# Nanobody mutations against an ABM domain-containing protein

A phenylalanine at the end of a helix was the only aromatic residue in the site that a nanobody occupied on this ABM domain-containing protein from Pseudomonadota. All structures and binding outcomes here were predicted by computation, and none came from an experiment.

Target sequence: MHNEITCVFSLEVQPGKFDEFKQLVAQIVPLAGAEPGTIMYEYSASHDGNTAHIVERYRDSRAIVEHVEQTFGPYAERFLSLVKVKGLVVYGNPDTGARQKLNAFAPIYLSQFDGFKRWD

Starting nanobody: QVQLVESGGGMVQPGGSLRLSCAASGFSLSDYALSWVRRAPGKGPEWVSTIERDGITTNYADSVKGRFTISRDNAKNTLYLQMNSLKPEDTALYYCAARNEESGTAHWGQGTQVTVSS

Numbering runs sequentially along each chain, without an antibody scheme. Initially, the binder's framework residues Pro45 and Trp108 lay against that phenylalanine, Phe105, while Val37, Arg39, Trp47 and Asp62 also met the target's helices. From the binder's CDR3 loop, Arg99 reached target Ala106, Pro107 and Ile108. Each design was built on and compared with the incumbent, the best design up to that point.

## 1. Arg99Ser

With binder mutation Arg99Ser, the modelled interface improved. Serine gave up arginine's packing against target Ala106, Pro107 and Ile108 but still hydrogen-bonded to the target's Ala106 backbone. Meanwhile, binder Glu101 met target Ile108, and the binder's own Ala106 formed a backbone-to-backbone hydrogen bond with target Lys86. The shorter side chain may have let CDR3 settle against the target strand. This design became the incumbent.

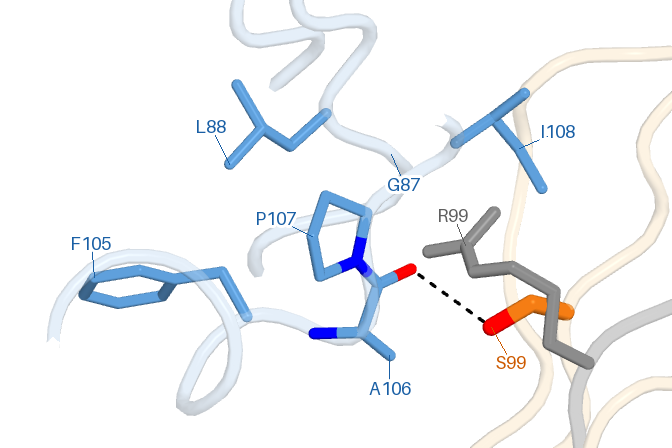
Arg99Ser, with the old side chain gray, the new one orange and target residues, including Ala106, Pro107 and Ile108, blue. Dashes in these pictures mark polar contacts in a single prediction; the discussion ignores those that don't recur across predictions.

## 2. Ala97Met

Predicted affinity fell with Ala97Met in the binder. Methionine pressed against target Ala106, which alanine had only grazed, but binder Trp108 lost its contact there. The backbone bond to target Lys86 and binder Glu101's packing also disappeared, suggesting that bulk at the base of CDR3 displaced its neighbors. Alanine stayed.

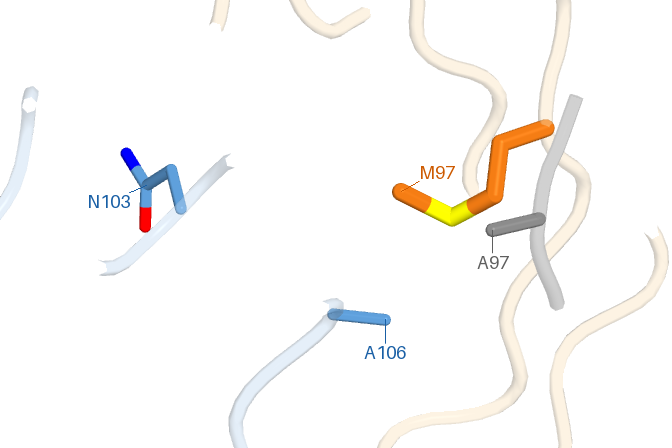
Ala97Met beside target Asn103 and Ala106.

## 3. Ala106His

Binder mutation Ala106His was predicted to be damaging. Histidine lay against target Gly87 and Ile108 and hydrogen-bonded to the backbone of target Ala106, but the main-chain bond to target Lys86 was gone. The new contacts apparently did not repay that loss, and the incumbent stood.

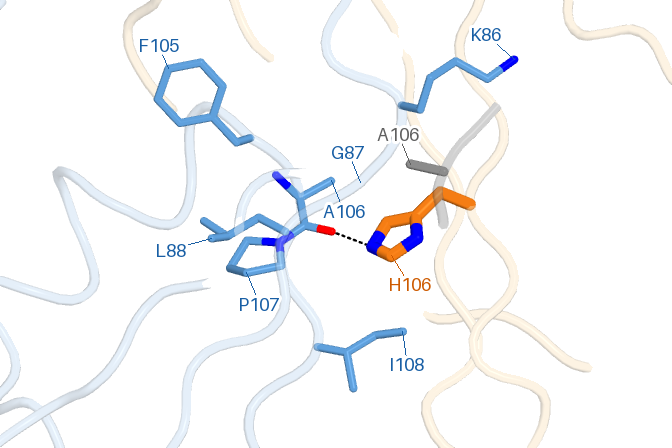
Ala106His among target Lys86, Gly87, Ala106 and Ile108.

## 4. Ala106Tyr

For the binder's Ala106Tyr, predicted affinity was much lower. The ring spread across target Lys86, Gly87, Leu88 and Ile108, and tyrosine hydrogen-bonded to the Leu88 backbone. As with histidine, the backbone bond to Lys86 vanished, perhaps because accommodating a ring shifted the binder's main chain. The mutation was dropped.

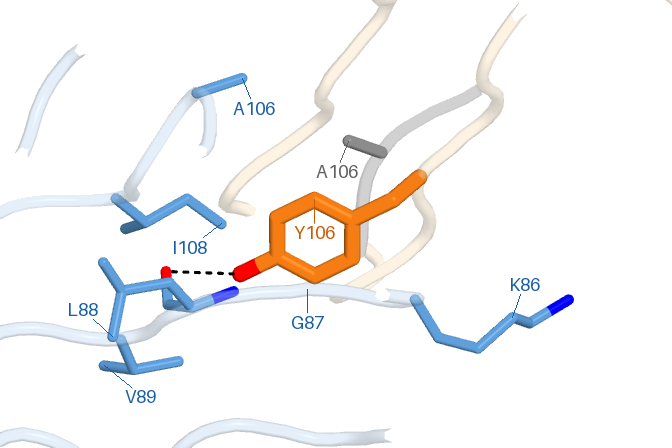
Ala106Tyr with target Lys86, Gly87, Leu88 and Ile108.

## 5. Glu101Leu and Ala106Glu

The modelled interface deteriorated sharply when the binder carried Glu101Leu and Ala106Glu. The original residues had touched target Ile108 and bonded to target Lys86, respectively. This design could not be placed reliably, so no new contacts explained the result. Neither mutation was kept.

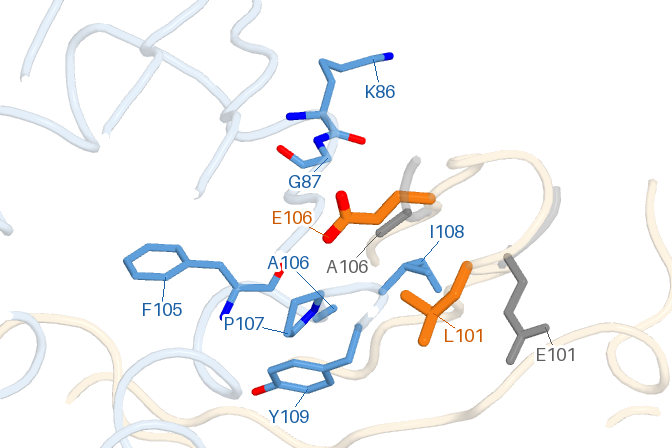
Glu101Leu and Ala106Glu laid onto the earlier design's pose, near target Lys86, Gly87 and Ile108.

## 6. Ala106Val

Predicted affinity rose with binder mutation Ala106Val. Valine preserved the backbone bond to target Lys86 and added packing against target Lys86 and Ala106. Its compact, beta-branched side chain favors an extended backbone, which plausibly suited pairing with a strand. The new incumbent carried Arg99Ser and Ala106Val.

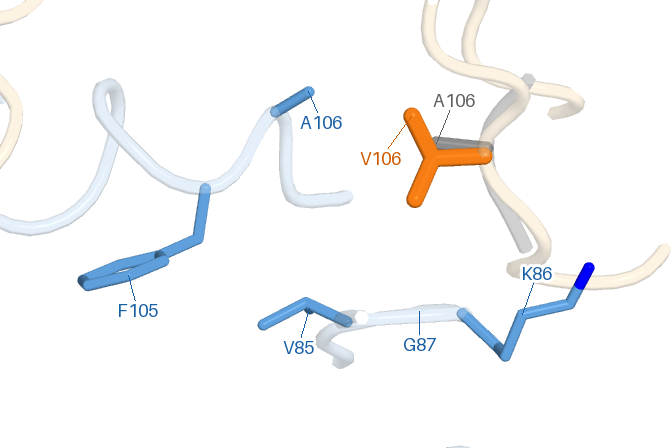
Ala106Val near target Val85, Lys86, Phe105 and Ala106.

## 7. Gly104Leu

Gly104Leu in the binder was predicted to be tolerated, with no clear gain. Glycine had only skimmed the target's Lys86 to Val89 stretch and Ile108, whereas leucine rested on Val89 and Ile108. This hydrophobic match was not enough to displace the incumbent.

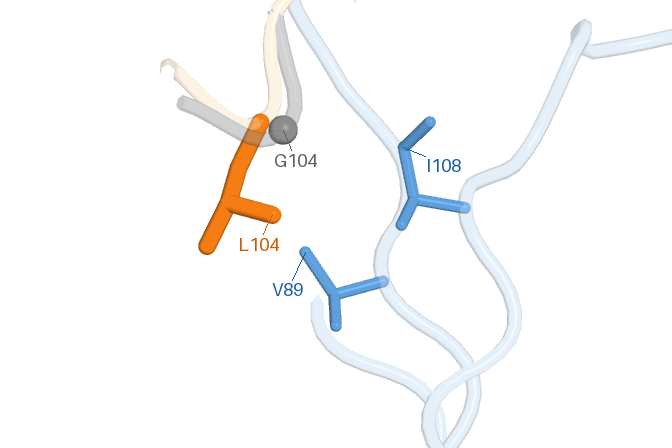
Gly104Leu beside target Val89 and Ile108.

## 8. Thr105Trp and Val106Leu

Together, binder mutations Thr105Trp and Val106Leu lowered predicted affinity greatly. Tryptophan leaned on target Lys86, which threonine had hardly reached, and leucine kept valine's contacts while adding target Gly87. However, target Ala106 lost both its hydrogen bond from binder Ser99 and its contact with binder Trp108. Added bulk may have distorted the loop, though neither mutation could be blamed individually. Both were discarded.

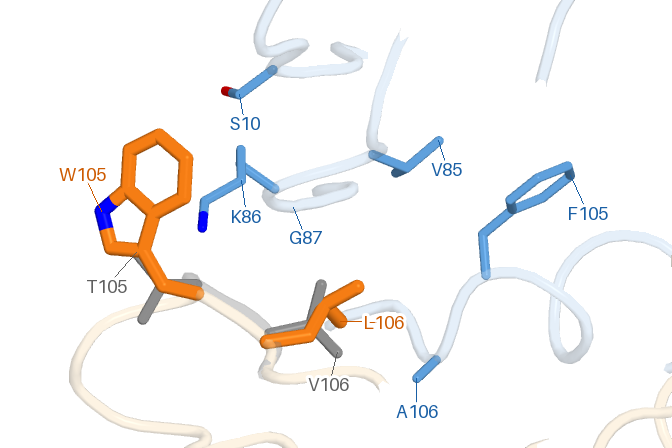
Thr105Trp and Val106Leu with target Lys86, Gly87 and Ala106.

## 9. Ser99Tyr and Gly104Glu

The binder pair Ser99Tyr and Gly104Glu was predicted to be severely damaging. It replaced the serine bonded to target Ala106 with a large ring and introduced a charge near hydrophobic target Val89 and Ile108. Either could have been unfavorable, but without a dependable model of the complex the cause remained open. The incumbent held.

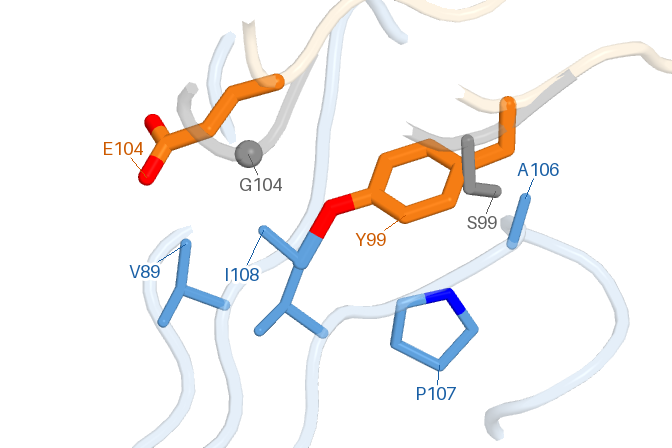
Ser99Tyr and Gly104Glu with target Val89, Ala106, Pro107 and Ile108.

## 10. Glu101Tyr

Predicted affinity hardly moved with the binder's Glu101Tyr. Glutamate only brushed target Ile108 in the incumbent, while tyrosine covered Ile108 and Leu110. Losses elsewhere may have offset this: binder Gly42 no longer bonded to target Glu77, and binder Trp47 and Val106 left target Ala104 and Ala106, respectively. Glutamate was retained.

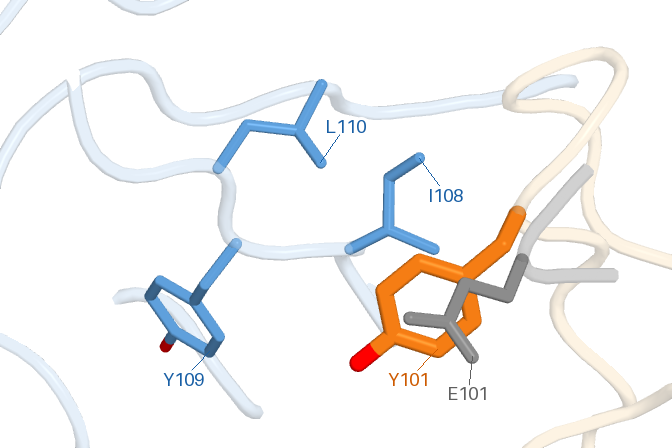
Glu101Tyr alongside target Ile108, Tyr109 and Leu110.

## 11. Ser99Arg and Gly104Ala

Combining Ser99Arg and Gly104Ala in the binder left the modelled interface about as good as before. Arginine regained its original packing and bonded to the backbones of target Ala106 and Pro107, and alanine met target Ile108. Binder Trp108, however, parted from target Ala106. Arginine was thus acceptable in this setting, but the pair was not adopted.

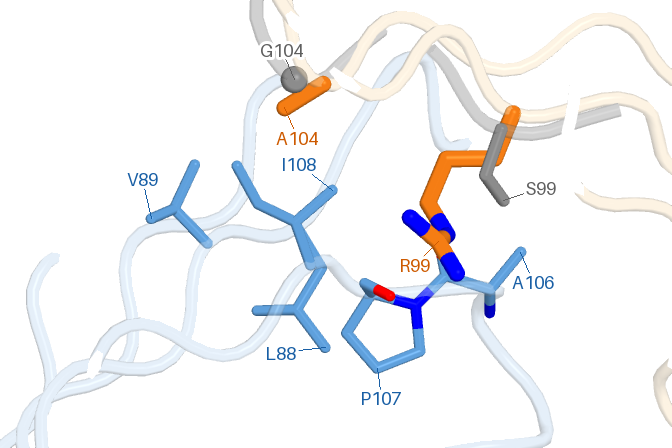
Ser99Arg and Gly104Ala near target Val89, Ala106, Pro107 and Ile108.

## 12. Ala97Val and Thr105Val

Predicted affinity fell steeply with binder mutations Ala97Val and Thr105Val. Position 97 still scarcely reached target Ala106, and position 105 lost its faint contact with target Lys86 and Gly87. The larger changes were indirect: binder Ser99 lost its hydrogen bond, and binder Val106 lost both its bond and its packing with target Lys86. One or both valines may have reshaped CDR3, and neither was carried forward.

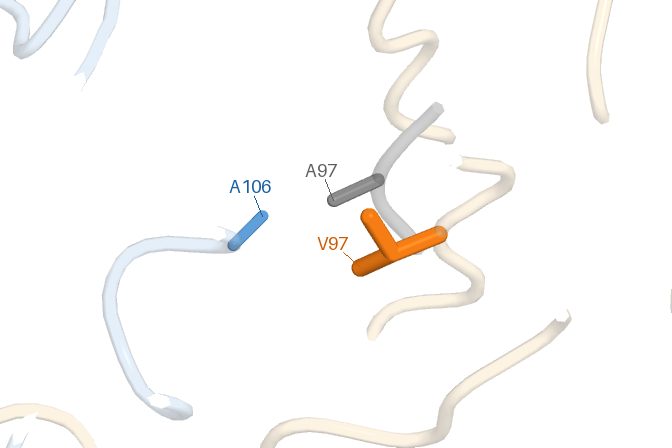
Ala97Val next to target Ala106.

## 13. Glu101Leu

On its own, Glu101Leu left the binder's predicted affinity essentially level. Leucine, like glutamate, made only glancing contact with target Ile108, and it was not kept. This pointed to Ala106Glu as the likelier problem in design 5, although the incumbent had since changed.

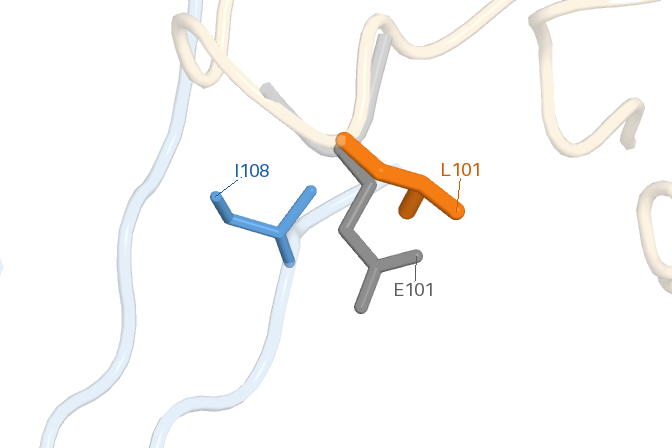
Glu101Leu near target Ile108.

## 14. Ser99Lys

With Ser99Lys in the binder, the modelled interface deteriorated markedly. Lysine stretched over target Ala106, Pro107 and Ile108, bonding to the backbone of Pro107 instead of Ala106. Binder Val106 came away from target Lys86, and binder Trp108 lost a hydrogen bond to the target's Val85 backbone. Since the similarly charged arginine had been tolerated in design 11, the switch of bonding partner may have mattered more than length or charge. Serine stayed.

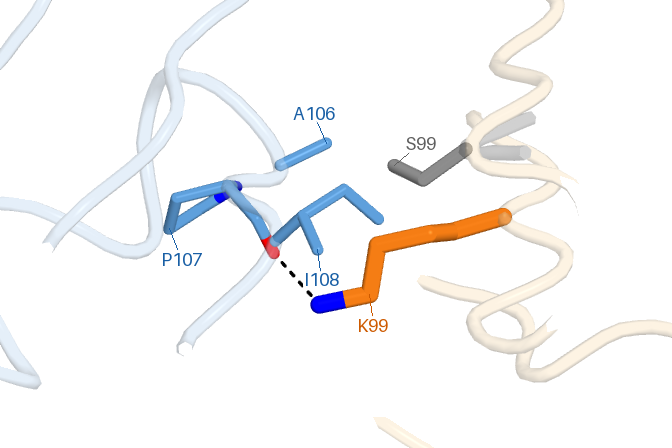
Ser99Lys beside target Ala106, Pro107 and Ile108.

## 15. Glu101Ile and Val106Tyr

Predicted affinity was far lower for the binder with Glu101Ile and Val106Tyr. Isoleucine gained packing against target Ile108 and Leu110. Tyrosine again traded the backbone bond with target Lys86 for a bond to Leu88, and binder Ser99 lost its hydrogen bond. The resemblance to design 4 made tyrosine the likelier cause. The pair was rejected.

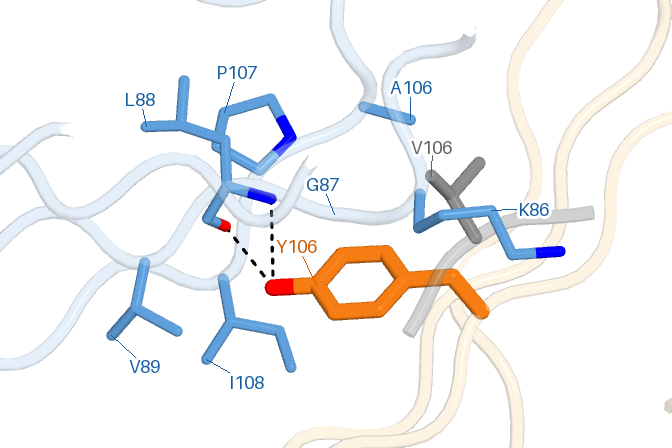
Val106Tyr among target Lys86, Gly87, Leu88 and Ile108.

## 16. Val106Glu

The binder's Val106Glu was predicted to be highly damaging. Glutamate still touched target Ala106 and bonded to the backbone of target Gly87, but the links to target Lys86 disappeared, along with binder Trp108's bond to target Val85. A carboxylate is costly to shield from water and probably suited valine's niche poorly. Valine remained.

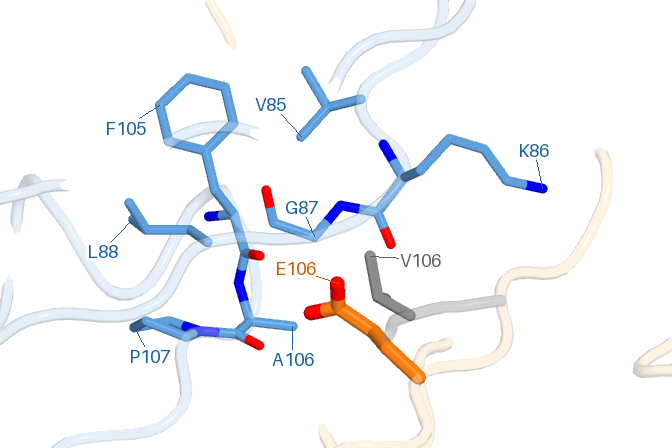
Val106Glu with target Val85, Lys86, Gly87 and Ala106.

## 17. Glu101Val

Glu101Val was predicted to be neutral for the binder. Valine engaged target Ile108 as little as glutamate had. Binder Gly42 lost its bond to target Glu77, as in design 10, suggesting that this bond contributed little. The incumbent was unchanged.

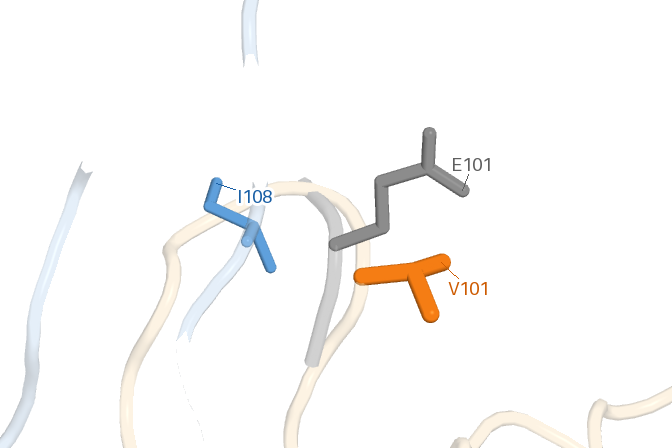
Glu101Val beside target Ile108.

## 18. Thr105Tyr

Predicted affinity held steady with binder mutation Thr105Tyr. Tyrosine replaced threonine's marginal contact with packing and a hydrogen bond to target Lys86. Competition from water may have limited their value, and threonine was kept.

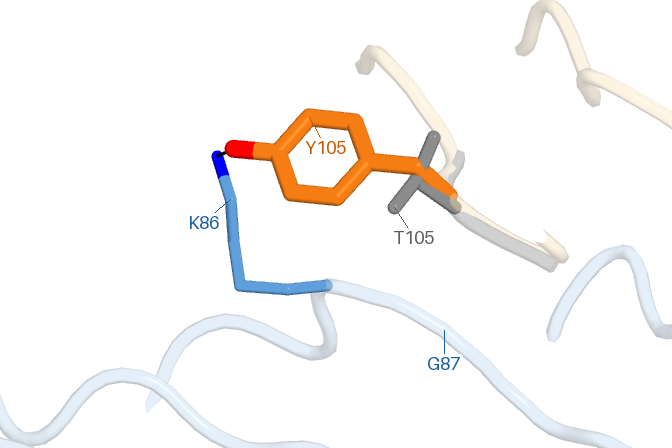
Thr105Tyr near target Lys86 and Gly87.

## 19. Asn100Ser and Gly104Leu

Asn100Ser with Gly104Leu was predicted to be advantageous for the binder. Leucine again covered target Val89 and Ile108, while serine, like asparagine, only grazed Ile108. Leucine alone had been neutral in design 7, so the gain apparently needed serine, either by itself or in combination. The contacts did not show why. Both mutations entered the incumbent.

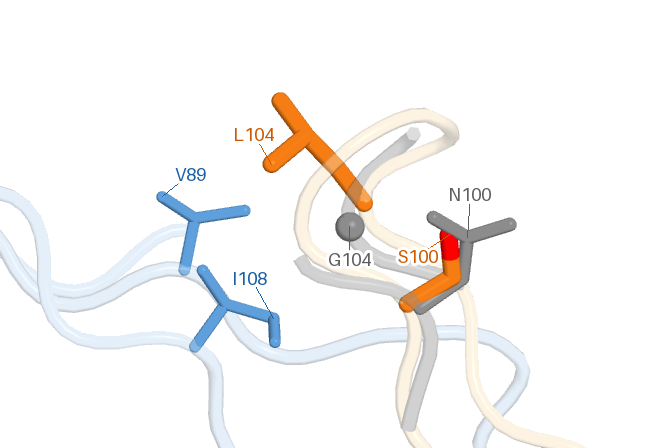
Asn100Ser and Gly104Leu with target Val89 and Ile108.

## The final design and the target's preferences

Design 19 was the best overall. It carried Arg99Ser, Asn100Ser, Gly104Leu and Ala106Val, with a confidently modelled interface and much higher predicted affinity than the starting nanobody.

Final nanobody: QVQLVESGGGMVQPGGSLRLSCAASGFSLSDYALSWVRRAPGKGPEWVSTIERDGITTNYADSVKGRFTISRDNAKNTLYLQMNSLKPEDTALYYCAASSEESLTVHWGQGTQVTVSS

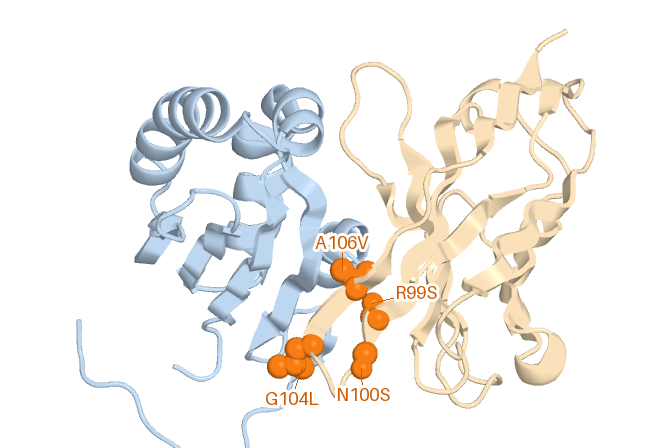
The whole final complex, with the target pale blue, the binder pale orange and side chains that differ from the start as orange spheres.

The binder's framework, which was never mutated, covered the target's helices through Val37, Arg39, Pro45 and Trp47, while Trp108 lay against target Phe105 and Ala106 and bonded to the Val85 backbone.

In CDR3, the predictions favored compact residues that preserved hydrogen bonds to the target's backbone: serine at binder position 99 for target Ala106, and valine at binder position 106 for target Lys86. They also favored hydrophobic leucine at binder position 104, over target Val89 and Ile108, when accompanied by binder Ser100. Binder position 101 accepted varied side chains, and 105 accepted tyrosine, without benefit.

The predictions disfavored rings or glutamate at binder position 106, lysine at 99 and methionine at 97. Above all, they argued against gaining side-chain contacts at the expense of the backbone pairing with target Lys86.